Client: The target is a DUF1292 domain-containing protein.

Target sequence: MATVMNITEINIITVDKSDDVWLIEGEITFEEELLTTFQANYNSITGEFEELDIETDPKDYDEDDLKEMILKAVENYE

Starting minibinder: NPFDGLSPEERERRIIINKIIMDILLIILRILVALQQQSGSSYLMSLIKQIFNIRRIIRKKIRALRQ

Co-folded model of the target and the binder:
Amino acid sequence: MATVMNITEINIITVDKSDDVWLIEGEITFEEELLTTFQANYNSITGEFEELDIETDPKDYDEDDLKEMILKAVENYE
Amino acid sequence: NPFDGLSPEERERRIIINKIIMDILLIILRILVALQQQSGSSYLMSLIKQIFNIRRIIRKKIRALRQ
Repeated sequence: MATVMNITEINIITVDKSDDVWLIEGEITFEEELLTTFQANYNSITGEFEELDIETDPKDYDEDDLKEMILKAVENYE
Repeated sequence: NPFDGLSPEERERRIIINKIIMDILLIILRILVALQQQSGSSYLMSLIKQIFNIRRIIRKKIRALRQ
């Protein structure tokens, strides 16, 4: 039985929206208090992530859930 | 892979050094973000963007060293 690591929190360190591709830097907390950093390039025109890098990847997690959580956190970051 | 000629020990040493650089740059980034939020400085925003891009380059280097 494969166990998917739950994503418990996204913390945005900074967002640069000066161009159509947004530069997002932040932290992801996975369950069991696994904390890692990420960088993302989000194309605001196409609605797609052009790059999403996690410093320490867990084996299994829902990448679509992660992307949705990042965008929600960016929206709240202001 | 530009690092194929390196021994496993040399690869590991470079990974460790670059991870330390990444951690130092993150500390600097957090400080610059805090200062930029206080001041609204466009100059600080430019520095933040530069740090972001440097970290991106180093992250790709670490990934290549692991291959």

Every structure and binding change discussed here is a computational prediction rather than a measurement. What does Lys60→Gln/Arg63→His do to the binder?

Consultant: Predicted binding is far weaker. Lys60 and Arg63 form salt bridges with the target's Glu51 and Asp53, respectively. The variant has no reliable placement, plausibly because glutamine and a mostly neutral histidine cannot replace those charges.

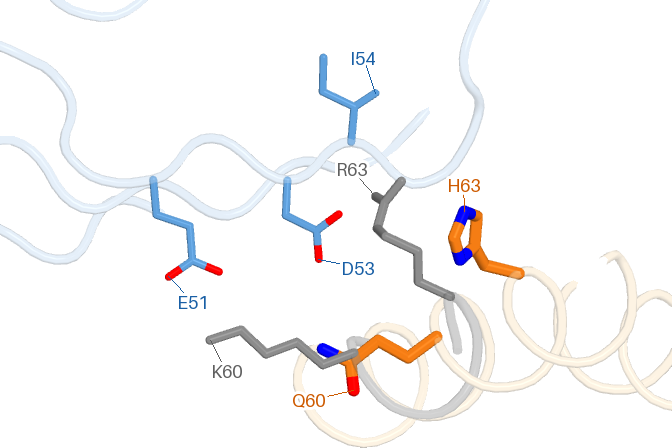
Lys60→Gln/Arg63→His near target Glu51, Asp53 and Ile54, with old side chains gray, new ones orange and target residues blue. Throughout, dashed lines are the polar contacts of just the one model drawn; the description keeps to bonds found in a majority of the models.

Client: What about Arg30→Phe/Arg55→Ile?

Consultant: It ranks far lower than the starting design. Arg30 lies against target Ile13 and pairs with Glu27, while Arg55 pairs with target Glu25. Hydrophobic replacements cannot make those salt bridges, though where they sit is uncertain.

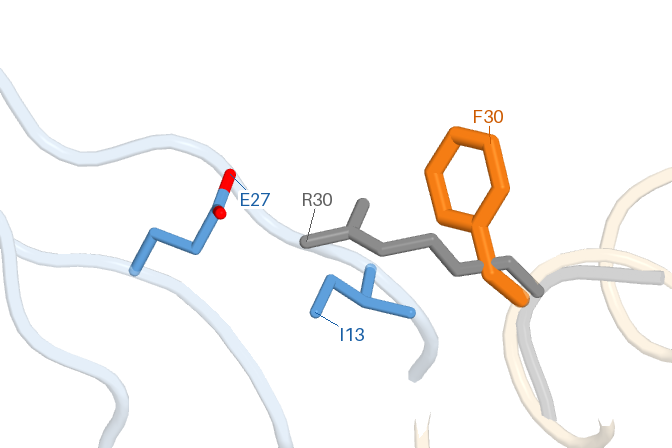
Arg30→Phe overlaid on the earlier pose, beside target Ile13 and Glu27.

Client: And Phe52→Lys/Arg63→His?

Consultant: The predicted effect is strongly negative. Phe52 covers the target's strand residues Leu23, Ile24, Glu25 and Gln39. No dependable pose emerges; lysine probably replaces the ring poorly, while histidine gives up the charge facing target Asp53.

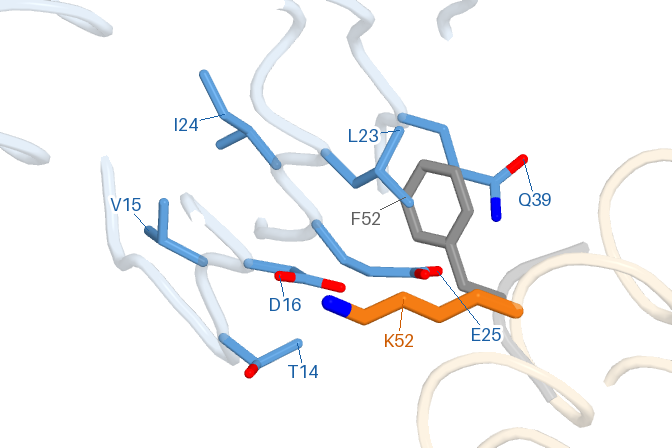
Phe52→Lys overlaid on the earlier pose, near target Leu23, Ile24, Glu25 and Gln39.

Client: How does Leu26→Tyr/Val33→Arg fare?

Consultant: It is predicted to destabilize the complex greatly. On the binder's first helix, Leu26 only grazes the target and Val33 rests against target Thr14. Larger side chains might crowd this face, but the placement is too uncertain to tell.

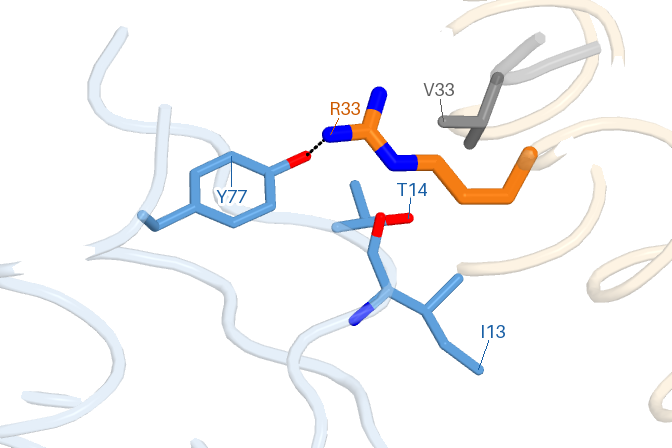
Val33→Arg with target Ile13, Thr14 and Tyr77.

Client: What happens with Phe52→Tyr/Arg56→Asn?

Consultant: Predicted binding is much weaker. Tyrosine adds hydrogen bonds to target Asn41 and the Ala40 backbone, but loses contact with Ile24. Asn56 hydrogen-bonds to target Gln39 yet lacks arginine's salt bridge to Glu51. Elsewhere, binder Arg59 gains a bridge to target Glu25, and binder Val33 leaves target Thr14. The lost charge and packing may outweigh the new polar contacts.

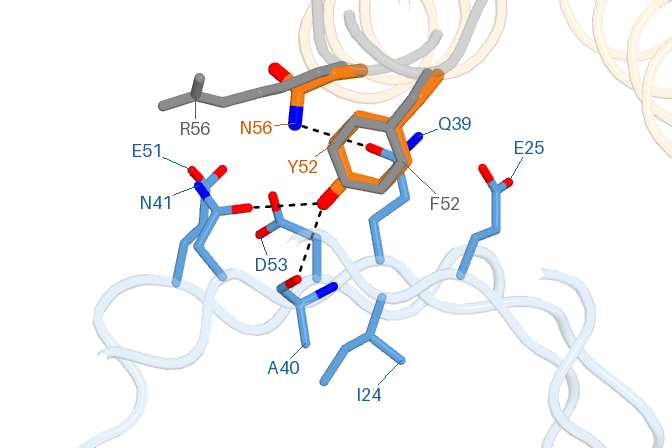
Phe52→Tyr/Arg56→Asn among target Gln39, Ala40, Asn41 and Glu51.

Client: And Arg56→Leu/Lys60→Arg?

Consultant: This ranks far lower. Leu56 keeps the backbone hydrogen bond to target Gln39 but cannot pair with Glu51, whereas Arg60 preserves lysine's bridge to that glutamate. Binder Met45 also loses contact with target Asp16. The missing charge at 56 is the likelier cause, though it is not isolated.

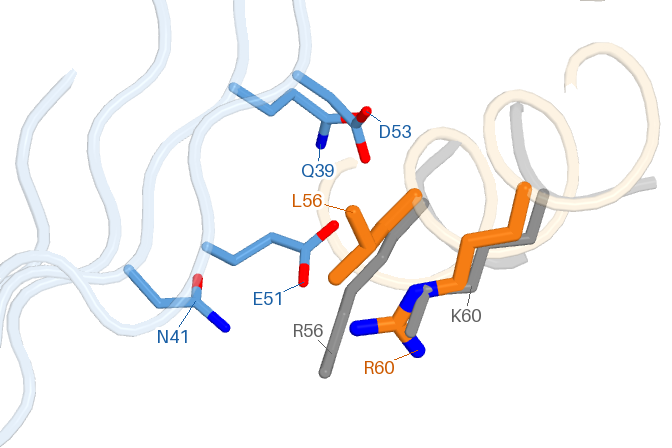
Arg56→Leu/Lys60→Arg with target Gln39, Asn41, Glu51 and Asp53.

Client: What does Leu26→Asn/Phe52→Trp do?

Consultant: It has a large negative predicted effect, and the binder has no well-defined position. Tryptophan may be too bulky for phenylalanine's site by target Leu23 and Gln39, while asparagine removes a hydrophobic side chain near target Ile13.

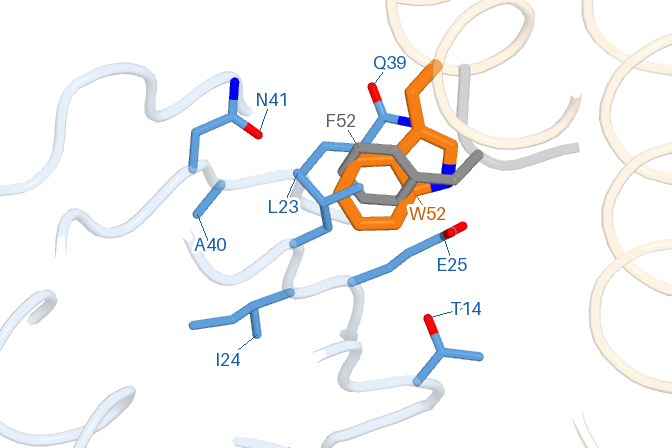
Phe52→Trp near target Leu23, Glu25, Gln39 and Asn41.

Client: How about Leu29→Met/Lys49→Val?

Consultant: Predicted binding is stronger, and this becomes the current lead. Met29 keeps leucine's contact with target Glu25 but not Ile13. Val49 touches target Leu23, as lysine does, and adds Asp16. A compact hydrophobic side chain may fit better there, but these modest contact changes do not clearly explain the gain.

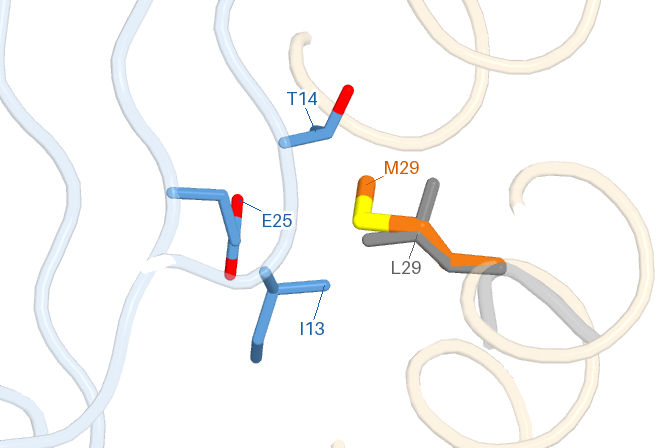
Leu29→Met beside target Ile13, Thr14 and Glu25.

Client: On that lead, what about Arg30→Pro/Arg63→Pro?

Consultant: It is predicted to destabilize the complex severely, leaving no trustworthy pose. The arginines that pair with target Glu27 and Asp53 are gone, and proline, lacking a backbone amide hydrogen, probably disrupts both helices.

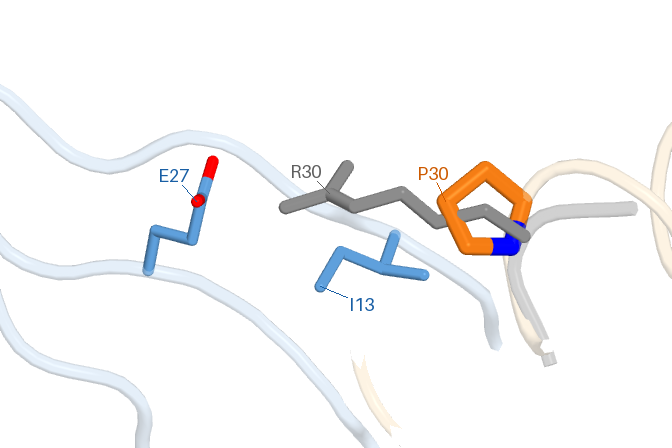
Arg30→Pro overlaid on the earlier pose, with target Ile13 and Glu27.

Client: And Phe52→Leu/Arg66→Thr?

Consultant: It ranks lower than the current lead. Leu52 retains contact with target Glu25 and the backbone hydrogen bond to Gln39, but trades packing against Leu23, Ile24 and Gln39 for Thr14. Neither residue at binder position 66 makes a lasting contact, so the missing ring is the likelier explanation.

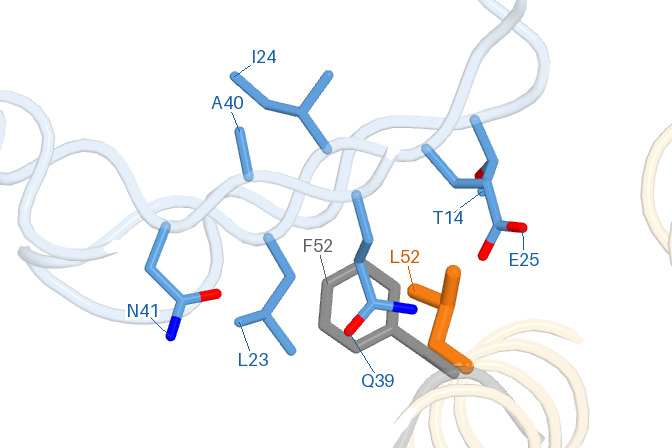
Phe52→Leu among target Thr14, Leu23, Ile24, Glu25 and Gln39.

Client: What comes of Phe52→Ile/Arg56→Ile?

Consultant: Much weaker predicted binding. The binder sits differently, with Ile52 against target Thr14 and Ile56 against target Asp16. Losing both the aromatic packing and the bridge to target Glu51 may remove what holds the second helix in register.

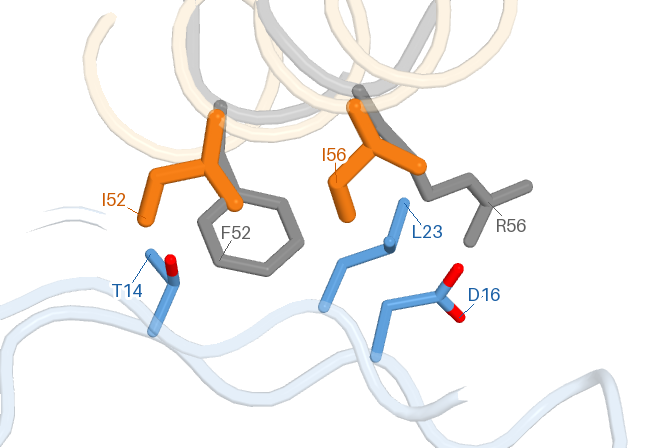
Phe52→Ile/Arg56→Ile near target Thr14, Asp16 and Leu23, with the old binder overlaid on the new pose.

Client: How does Lys19→Arg/Lys60→Arg fare?

Consultant: The predicted effect is positive, so both substitutions join the current lead. Lys19 has no consistent partner, whereas Arg19 lies against target Glu55 and forms a salt bridge with it. Arg60 maintains the bridge to target Glu51. Binder Met29, Arg56 and Arg59 also gain contacts with target Ile13, Asn41 and Glu55, respectively. Arginine's reach and broad charged group may suit this acidic patch, which further implicates Leu56 in the earlier Arg60 variant.

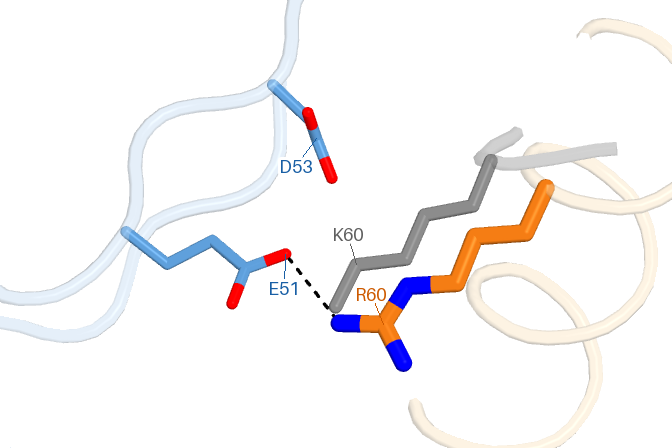
Lys60→Arg with target Glu51 and Asp53.

Client: What about Phe52→Gln/Arg59→Ser?

Consultant: That ranks far below the current lead and cannot be placed reliably. Arg59 hydrogen-bonds to target Thr37 and Gln39 and pairs with Glu55. Serine is uncharged and probably too short to span them, while glutamine lacks the flat hydrophobic face of Phe52.

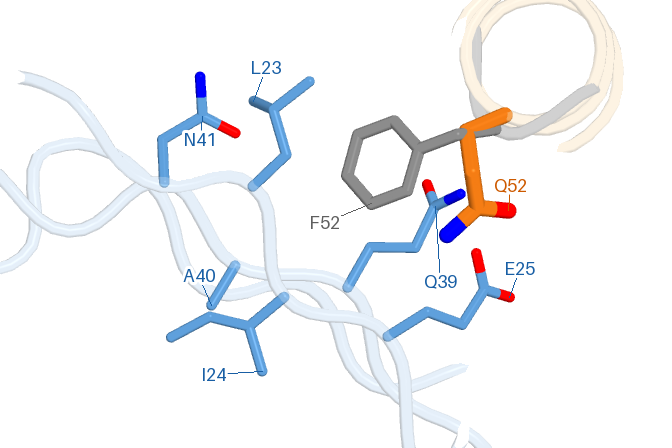
Phe52→Gln overlaid on the earlier pose, near target Leu23, Glu25 and Gln39.

Client: And Val33→Glu/Arg59→Asp?

Consultant: Predicted binding is far weaker, with no convincing arrangement of the complex. Glutamate replaces a small hydrophobic contact with target Thr14, and aspartate reverses the charge facing target Asp53 and Glu55. Repulsion is a reasonable inference.

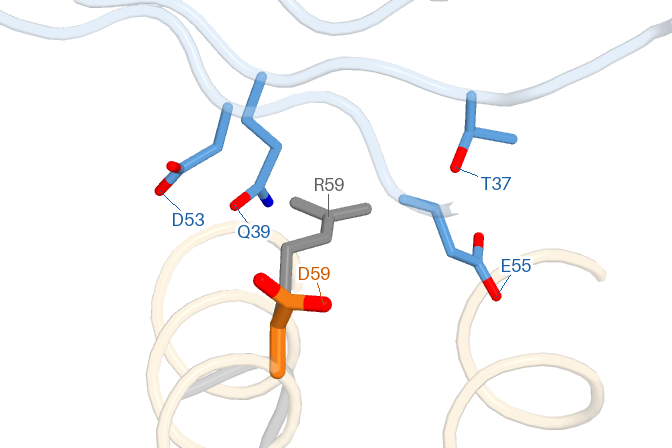
Arg59→Asp overlaid on the earlier pose, with target Thr37, Gln39, Asp53 and Glu55.

Client: What does Met45→Ile/Ile48→Val do?

Consultant: Its predicted effect is negative. Binder position 45 shifts from target Asp16 to Ser18. Val48 loses isoleucine's packing against target Thr14 and only brushes Asp16 and Leu23. Contacts also rearrange along the first helix. The shorter side chains may fill this end of the interface less well.

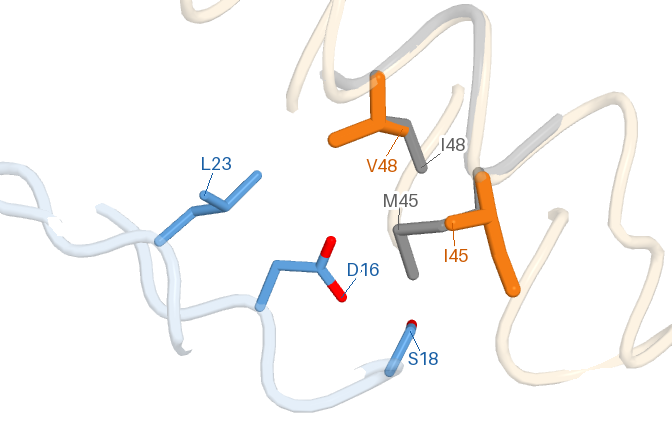
Met45→Ile/Ile48→Val near target Asp16, Ser18 and Leu23, with the old binder overlaid on the new pose.

Client: And Met22→Lys/Met45→Arg?

Consultant: This is predicted to stabilize the complex, and both substitutions are kept. Met22 hardly reaches target Glu55, but Lys22 forms a salt bridge with it. Arg45 turns methionine's packing against target Asp16 into a salt bridge, touches Asp19 and Leu23, and hydrogen-bonds to the Val21 backbone. Binder Asp23 no longer sits close to the like-charged target Glu55, and binder Arg30 loses its bridge to target Glu27. Both shifts also occur in the preceding variant, so the new charge pairs seem the better explanation.

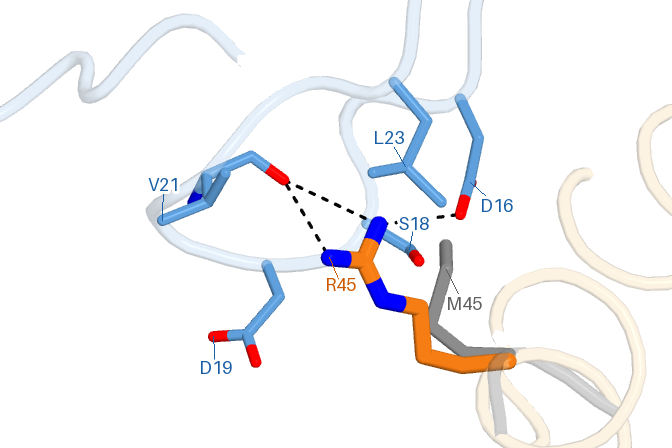
Met45→Arg near target Asp16, Asp19, Val21 and Leu23, with the old binder overlaid on the new pose.

Client: Which design ranks highest overall?

Consultant: The one carrying Lys19→Arg/Met22→Lys/Leu29→Met/Met45→Arg/Lys49→Val/Lys60→Arg, whose predicted binding is far stronger than the starting design's.

Final sequence: NPFDGLSPEERERRIIINRIIKDILLIIMRILVALQQQSGSSYLRSLIVQIFNIRRIIRRKIRALRQ

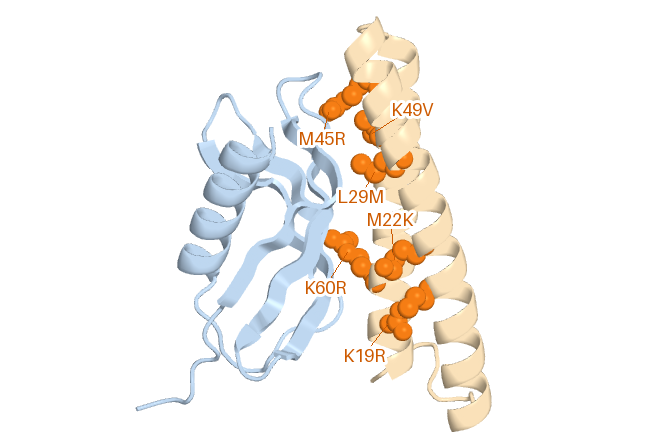
The final complex, with the target pale blue, the binder pale orange and the substituted side chains as orange spheres.

Client: What does this target want from a binder?

Consultant: The predictions favor positive charges around a hydrophobic center, although paired substitutions leave individual contributions uncertain. That center is binder Phe52, lying across the target's strands; every variant replacing it ranks lower, even with another aromatic. Binder Leu26, Met29, Val33 and Ile48 supply further packing.

On the second helix, the predictions favor arginines: Arg45 for target Asp16, Arg55 and Arg59 for target Glu25, Arg56 and Arg60 for the target's Glu51 and Asp53 patch, and Arg63 for target Asp57. Binder Arg19, Lys22 and Arg66 converge on Glu55 in a target loop.

They disfavor neutralizing or reversing those interface charges, putting prolines in the helices, and swapping the packing residues for smaller, much bulkier or more polar ones, unless a new charge meets an acidic partner, as at binder position 45.